# Fitting a minibinder to a thioredoxin domain

The target is a thioredoxin domain-containing protein from Bacillales: MKEWSKEDINEVLKKEGVTVLYFYTPLCGTCQVAGKMISIVEHLVDEIPFGKADLNYFPKLAEYFSIESVPCLLIIKDGQVYEKVYAFKSVPDLLTLIQKYIND

The starting binder is a helical miniprotein of 66 residues: NSYVEEVVPAFERFVYRRKRLSRRARRKARRLAELVKKLLEEAENEEEARFIVEQVIEVMYREFLQ

A model of the two together, with the target as the first chain:
């Protein structure tokens, strides 16, 4: 999963389609497992972009998206946030959730 | 680790023996197997490795066996 810059994230917010944006921090223990789960989903859903960003470098975006903790996955469609996920229960559940927005 | 030595080869054999899969689906499954090998090598403990294997088995069933 590619690390996204501020410019990458800004471009994602401008374009049409579905995007997955994952926020983490290096010292977040549960982010390691969540990141691995999201990487599995990325390999299965190859028609949309996935990216990650260290939330420490994005305090304005954290405020804008009202991100309360990490790990946090956003599903963005046509520049709008439709899902904000903090609980990573299973890869199949995450896959189903993302596919819901792709197939609409 | 024992999960890497046992699970990854079994998964690869399973994928290669599935003759009903398209060439694209086989390539995707192969890339997934390579990712899983890496994730299991990076796992901090057996509990994490087991969790990753369980997640992959569940999603393989949904994506490649139906």

The site spans two stretches of the target. One helical face offers hydrophobic Val33, Met37, Ile40 and Leu44, bordered by Lys36, Ser39 and His43. Beside it, a loop carrying Ser90 leads into a helix with Val91, Pro92, Leu95, Thr96 and Gln99. The binder lays its helices 2 and 3 across this surface.

All structures and outcomes here come from computation, not from experiment. Each design applies several changes to the best binder so far, called the template, and is compared with it. Changed residues are always the binder's.

## The hydrophobic centre and its polar rim

If Leu35 to Lys, Phe51 to Lys, Glu58 to Leu and Val59 to Met are applied to the starting binder, predicted binding drops sharply. Leu35 and Phe51 cover the target's Ile40, Val33 and Met37, while Glu58 and Val59 meet its Pro92, Val91 and Leu44. The variant has no reliable placement, plausibly because burying charged lysines against hydrophobic surface is costly.

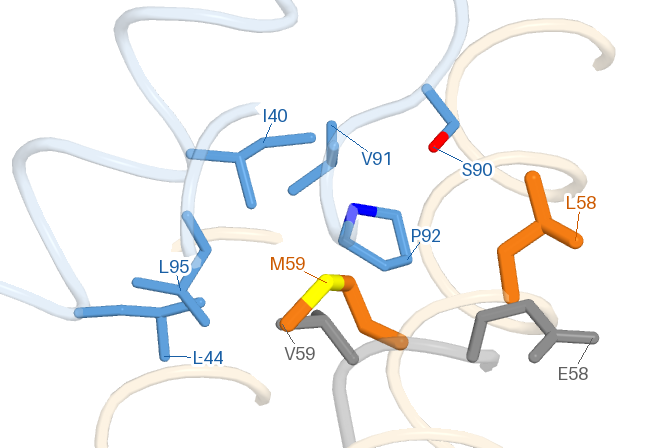
Val59 to Met and Glu58 to Leu near the target's Leu44, Val91 and Pro92, with old side chains gray, new ones orange and target residues blue. Dashes in these pictures mark polar contacts in a single prediction; the discussion ignores those that don't recur across predictions.

Against the template, the design with Phe14 to Val and Val56 to Ala wins on predicted affinity, and both changes carry forward. Position 14, in helix 1, makes no lasting target contact, and position 56, in helix 3, gives up a faint touch on the target's Ile40. The binder's Lys28 gains contacts with the target's His43 and a salt bridge to its Asp46. Smaller side chains may let the helices settle differently.

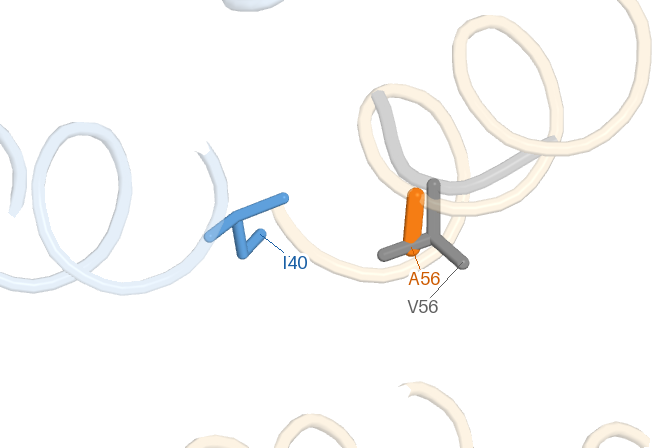
Val56 to Ala beside the target's Ile40.

The sequence containing Lys28 to Ala, Glu34 to Arg and Glu58 to Leu is predicted to bind far more loosely. Ala28 only grazes the target's His43, losing the lysine's hydrogen bonds and its salt bridge to the target's Asp46. Position 34 stays off the interface and Leu58 still rests on the target's Pro92, so the missing lysine is the likeliest cause.

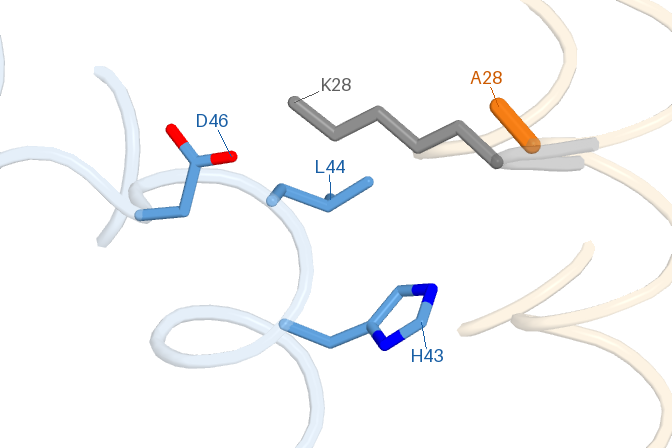
Lys28 to Ala near the target's His43, Leu44 and Asp46.

Relative to the template, Leu35 to Asn, Gln55 to Thr and Ala56 to Trp make a much poorer predicted binder. No convincing complex forms. Asparagine is a polar substitute for a leucine lying on the target's Ile40, threonine may be too short for Gln55's hydrogen bond to the target's Val91 backbone, and tryptophan may crowd the interface.

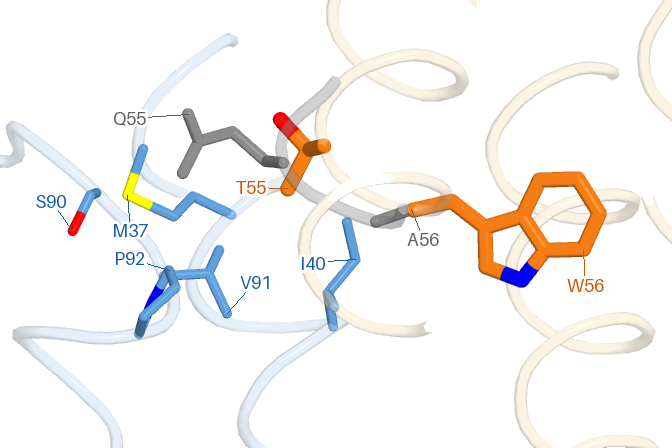
Gln55 to Thr and Ala56 to Trp near the target's Met37, Ile40 and Val91.

With Ala43 to Thr and Glu58 to Lys, computed affinity is higher, and this design becomes the template. In the loop between helices 2 and 3, Thr43 turns a glancing contact with the target's Lys36 into a hydrogen bond. The binder's Glu42 also gains a backbone hydrogen bond to that lysine, while its Glu48 loses a salt bridge there. Lys58 only brushes the target's Pro92, so the new hydrogen bonds seem the better explanation.

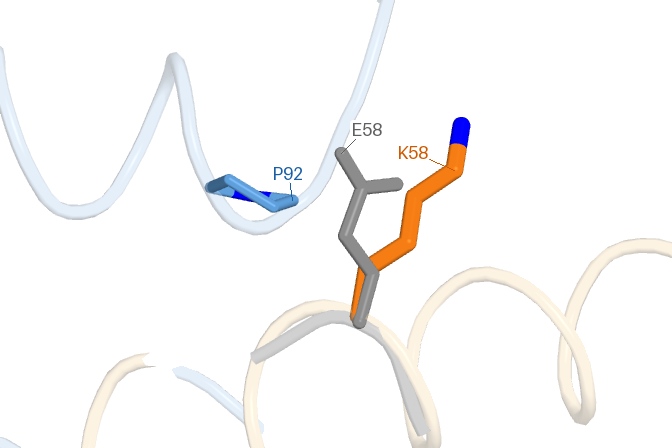
Glu58 to Lys beside the target's Pro92.

If Tyr16 to Ala, Ala29 to Val, Ala56 to Gly and Lys58 to Leu are applied, predicted binding goes up, and all four are kept. Positions 16, 29 and 56 hold no lasting target contact, and Leu58 skims the target's Pro92 as lysine did. The benefit may be indirect: the binder's Leu35 and Ile52 gain packing on the target's Ile40 and Lys36, respectively, although the binder's Lys28 loses its hydrogen bonds.

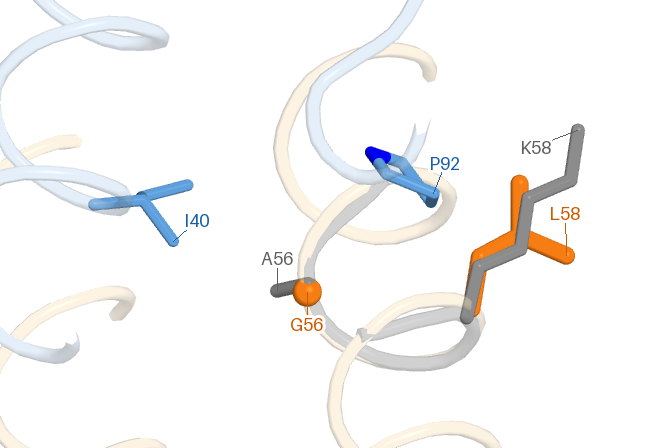
Lys58 to Leu and Ala56 to Gly with the target's Ile40 and Pro92.

## Helix 3 and the patch around the target's Pro92

Against the template, the design with Leu35 to Asn, Leu39 to Asp, Val59 to Pro and Glu63 to Phe loses heavily on predicted affinity. It finds no dependable binding position. Both leucines covering the target's Ile40 become polar, and Glu63, which lies against the target's Leu95, becomes aromatic. Proline probably also distorts helix 3 where it meets the target's Leu44 and Val91.

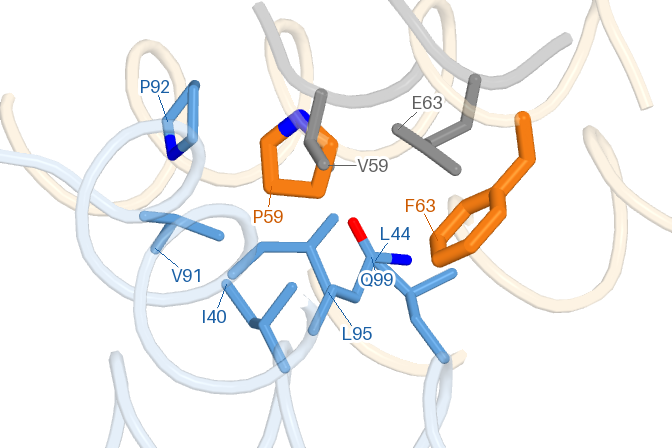
Val59 to Pro and Glu63 to Phe, overlaid on the template's pose, near the target's Leu44, Val91 and Leu95.

The sequence containing Leu32 to Trp, Arg62 to Phe and Glu63 to Ser is expected to bind much more loosely. Its placement is uncertain, but phenylalanine cannot reproduce Arg62's hydrogen bonds to the target's Thr96, Gln99 and Pro92 backbone. Serine offers the target's Leu95 less surface, and tryptophan may not fit near its His43.

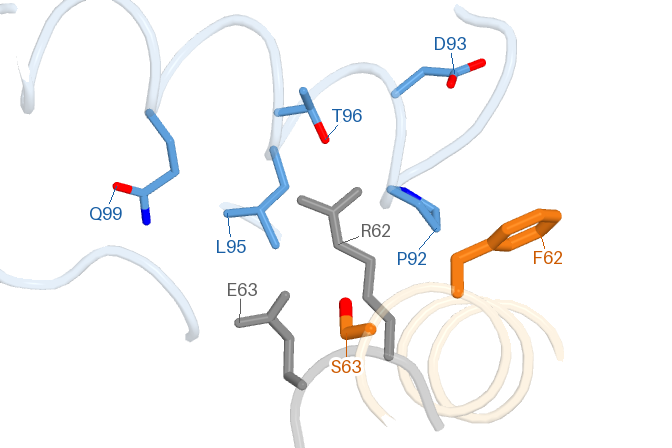
Arg62 to Phe and Glu63 to Ser near the target's Pro92, Leu95, Thr96 and Gln99.

Relative to the template, Glu48 to Ala, Gln55 to Ala and Leu58 to Ala give a far poorer modelled binder. The original side chains reach the target's Val33, Val91 and, lightly, Pro92. Trimming them leaves no well-defined complex. Alanine suits a helix, but probably cannot replace their packing or Gln55's hydrogen bond.

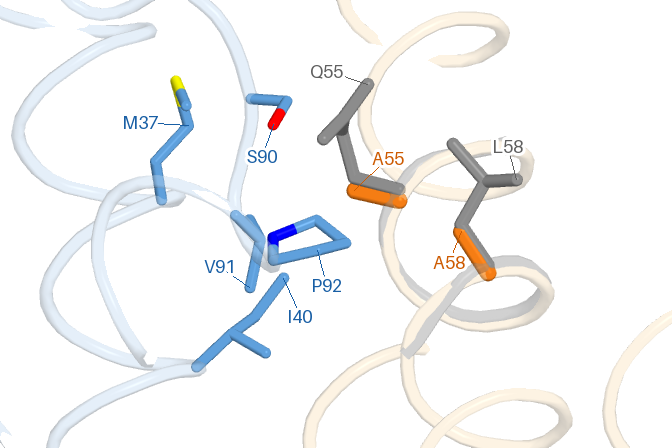
Gln55 to Ala and Leu58 to Ala facing the target's Ser90, Val91 and Pro92.

With Gln55 to Trp and Leu58 to Met, computed affinity is much lower. The binder no longer docks convincingly. Leu58 hardly touches the target, so suspicion falls on position 55, where a bulky ring replaces a slim amide that fits against the target's Ser90 and bonds to its Val91 backbone.

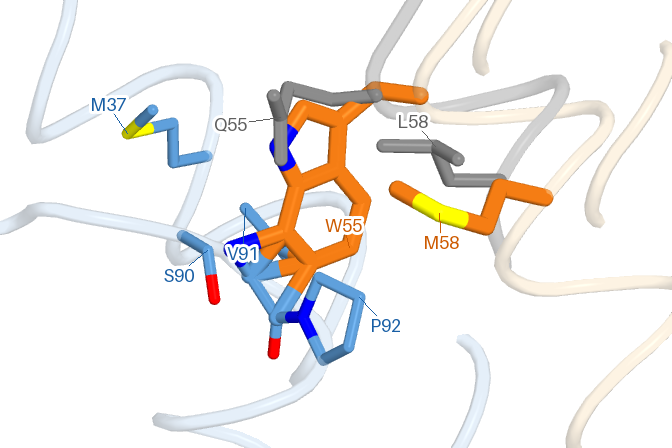
Gln55 to Trp and Leu58 to Met near the target's Ser90, Val91 and Pro92.

If Arg18 to Asn, Arg26 to Met and Arg62 to Gln are applied, predicted binding rises, giving a new template. Positions 18 and 26 lie off the interface. Gln62 keeps the hydrogen bond to the target's Thr96 and trades arginine's other bonds for packing against its Pro92. The binder's Leu32, Val36 and Val59 gain contact with the target's Leu44, Ile40 and Pro92, respectively, while the binder's Phe64 leaves that leucine. This suggests a snugger fit, though no single change can be credited.

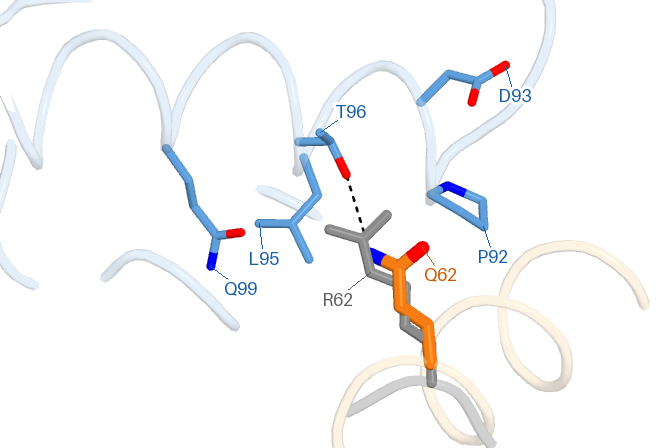
Arg62 to Gln near the target's Pro92, Thr96 and Gln99.

## Around the target's Lys36 and Ile40

Against the template, the design with Glu42 to Phe, Glu48 to Asp and Gly56 to Glu loses badly on predicted affinity. No trustworthy arrangement emerges. Glu42's bond to the target's Lys36 involves backbone, so it need not be lost, but the shorter Asp48 may miss the target's Val33, and Glu56 would bring charge close to its Ile40.

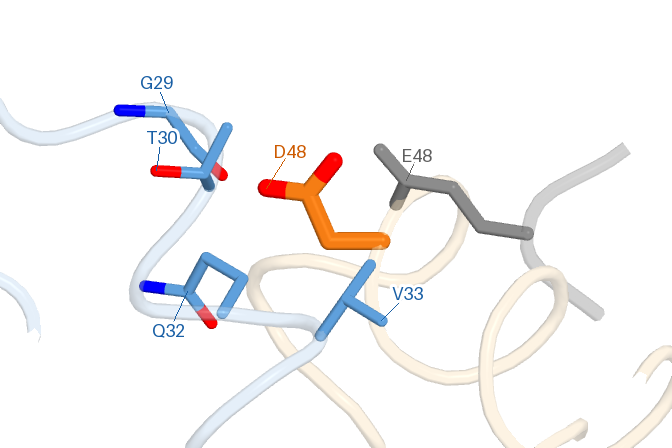
Glu48 to Asp, overlaid on the template's pose, near the target's Gln32 and Val33.

The sequence containing Glu42 to Gln and Ile52 to Arg is predicted to bind far more weakly. It has no clear docking position. Ile52 normally leans on the target's Lys36, so arginine would set one positive charge against another, just as a nearby negative charge is removed. Repulsion and crowding are both plausible.

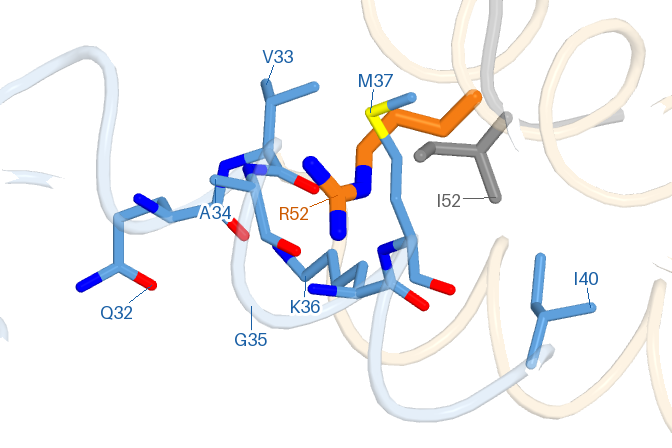
Ile52 to Arg, overlaid on the template's pose, near the target's Val33, Lys36 and Met37.

Relative to the template, Leu35 to Phe, Phe51 to Ile and Gly56 to Asp make a much poorer predicted binder. The complex is poorly defined, even though positions 35 and 51 stay hydrophobic. Their shapes may matter against the target's Ile40 and Met37, or aspartate may be intolerable where glycine sits beside that isoleucine.

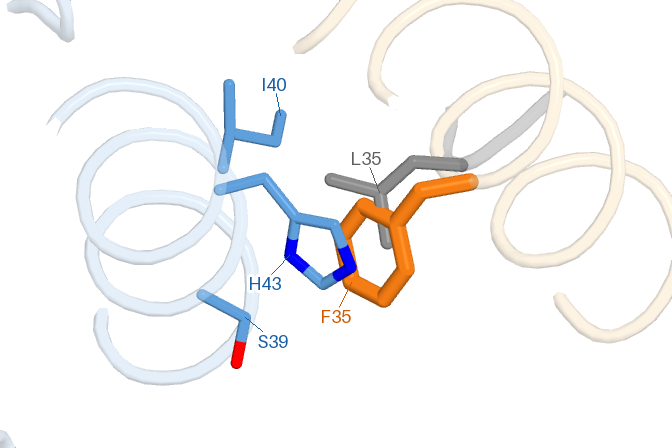
Leu35 to Phe beside the target's Ser39, Ile40 and His43.

## The two ends of the interface and the core between

With Glu12 to Asp and Gln62 to His, computed affinity is about the same, and the template stays. Position 12 is away from the target. His62 loses glutamine's contacts with the target's Pro92 and Thr96 at no evident cost, which suggests that the hydrogen bond at this edge is dispensable.

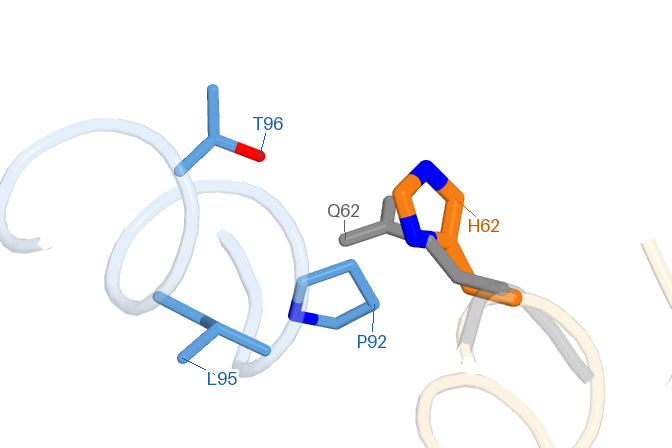
Gln62 to His near the target's Pro92, Leu95 and Thr96.

If Leu39 to Phe, Phe51 to Ile and Gln62 to Met are applied, predicted binding falls steeply. Phe39 still meets the target's Lys36, Ser39 and Ile40, and Met62 keeps the contact with its Pro92 but not the bond to its Thr96. Ile51, however, scarcely reaches the target's Val33 and Met37. That gap is a likely cause, and the larger Phe39 may also displace helix 2, where Leu32, Val36 and Glu42 lose contacts.

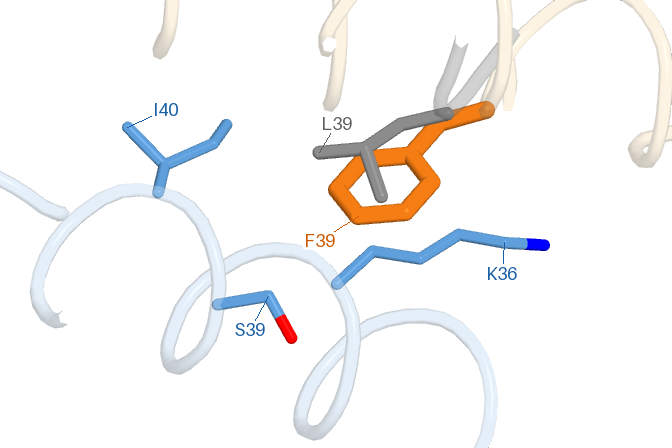
Leu39 to Phe against the target's Lys36, Ser39 and Ile40.

Against the template, the design with Glu42 to Tyr and Thr43 to Trp loses on predicted affinity. Both positions hydrogen-bond to the target's Lys36 in the template, whereas the aromatic replacements merely brush it. A new backbone hydrogen bond between the binder's Leu39 and that lysine apparently does not compensate.

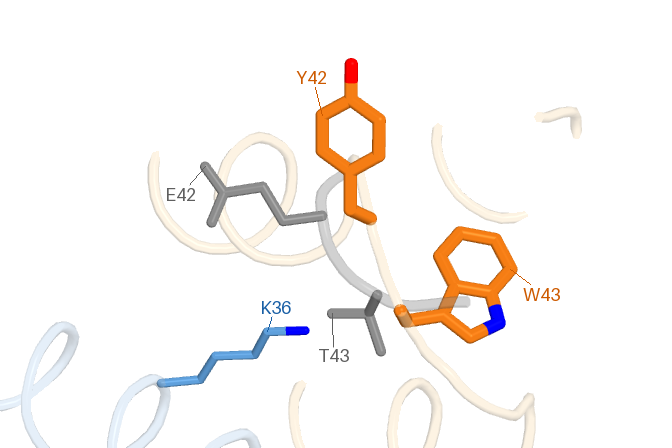
Glu42 to Tyr and Thr43 to Trp around the target's Lys36.

The sequence containing Phe51 to Tyr, Gln55 to Asn, Gly56 to Asn and Val59 to Trp is expected to bind far more loosely. It cannot be placed with confidence. Val59 nestles among the target's Leu44, Val91, Pro92 and Leu95, where tryptophan is probably too large. Asn55 may fall short of the target's backbone, and the other changes add polarity near hydrophobic surface.

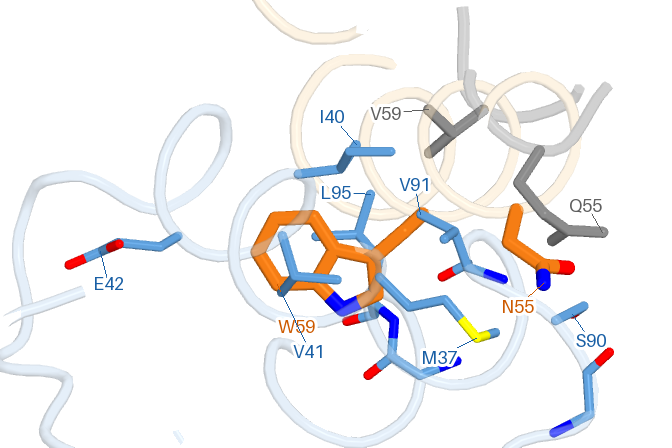
Val59 to Trp and Gln55 to Asn near the target's Ile40, Ser90, Val91 and Leu95.

Relative to the template, Arg31 to Tyr, Leu39 to Val, Glu42 to Gln and Gln55 to Ala give a far weaker predicted binder. No reliable complex results. Arg31 only skims the target's His43, so the likelier costs are losing Gln55's bond to the target's Val91 and shortening Leu39 over its Ile40.

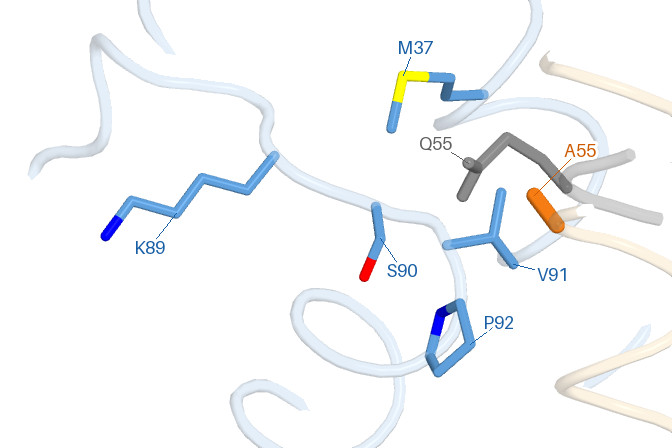
Gln55 to Ala near the target's Met37, Ser90 and Val91.

## The whole interface

The best design is the one that introduces Arg18 to Asn, Arg26 to Met and Arg62 to Gln. It also inherits Val14, Ala16, Val29, Thr43, Gly56 and Leu58, and is predicted to bind far better than the start, with a confidently modelled interface.

Its sequence is: NSYVEEVVPAFERVVARNKRLSRRAMRKVRRLAELVKKLLEETENEEEARFIVEQGILVMYQEFLQ

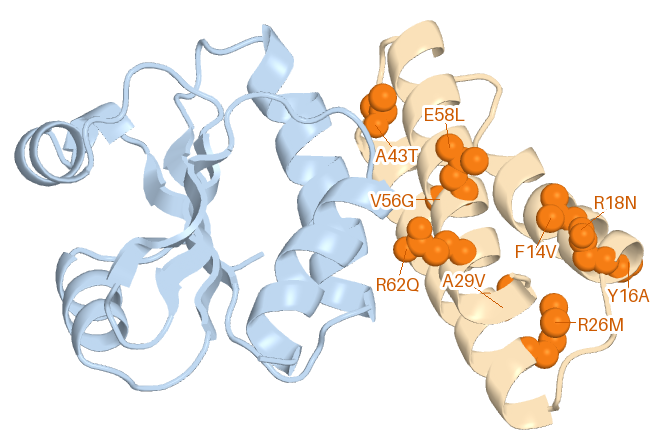
The final complex, with the target pale blue, the binder pale orange and side chains that differ from the start as orange spheres.

## What this target wants

Because changes always come in groups, the preferences of single positions are inferences. The predictions favor a closely fitted hydrophobic centre: the binder's Leu35 and Leu39 over the target's Ile40, Phe51 on the target's Val33 and Met37, and compact Val59 between its Leu44 and Val91. Position 56 does best as alanine or glycine.

Around that centre, they favor Gln55 reaching the target's Val91 backbone, as every design replacing it fares far worse. They also favor Lys28 near the target's Asp46, and small, polar Thr43 with Glu42 and Ile52 around the target's Lys36. Binder positions 58 and 62 appear more forgiving.

The predictions disfavor charged or polar substitutes in the hydrophobic centre, larger rings where smaller side chains already fit, proline within helix 3, and a positive charge at position 52 facing the target's Lys36.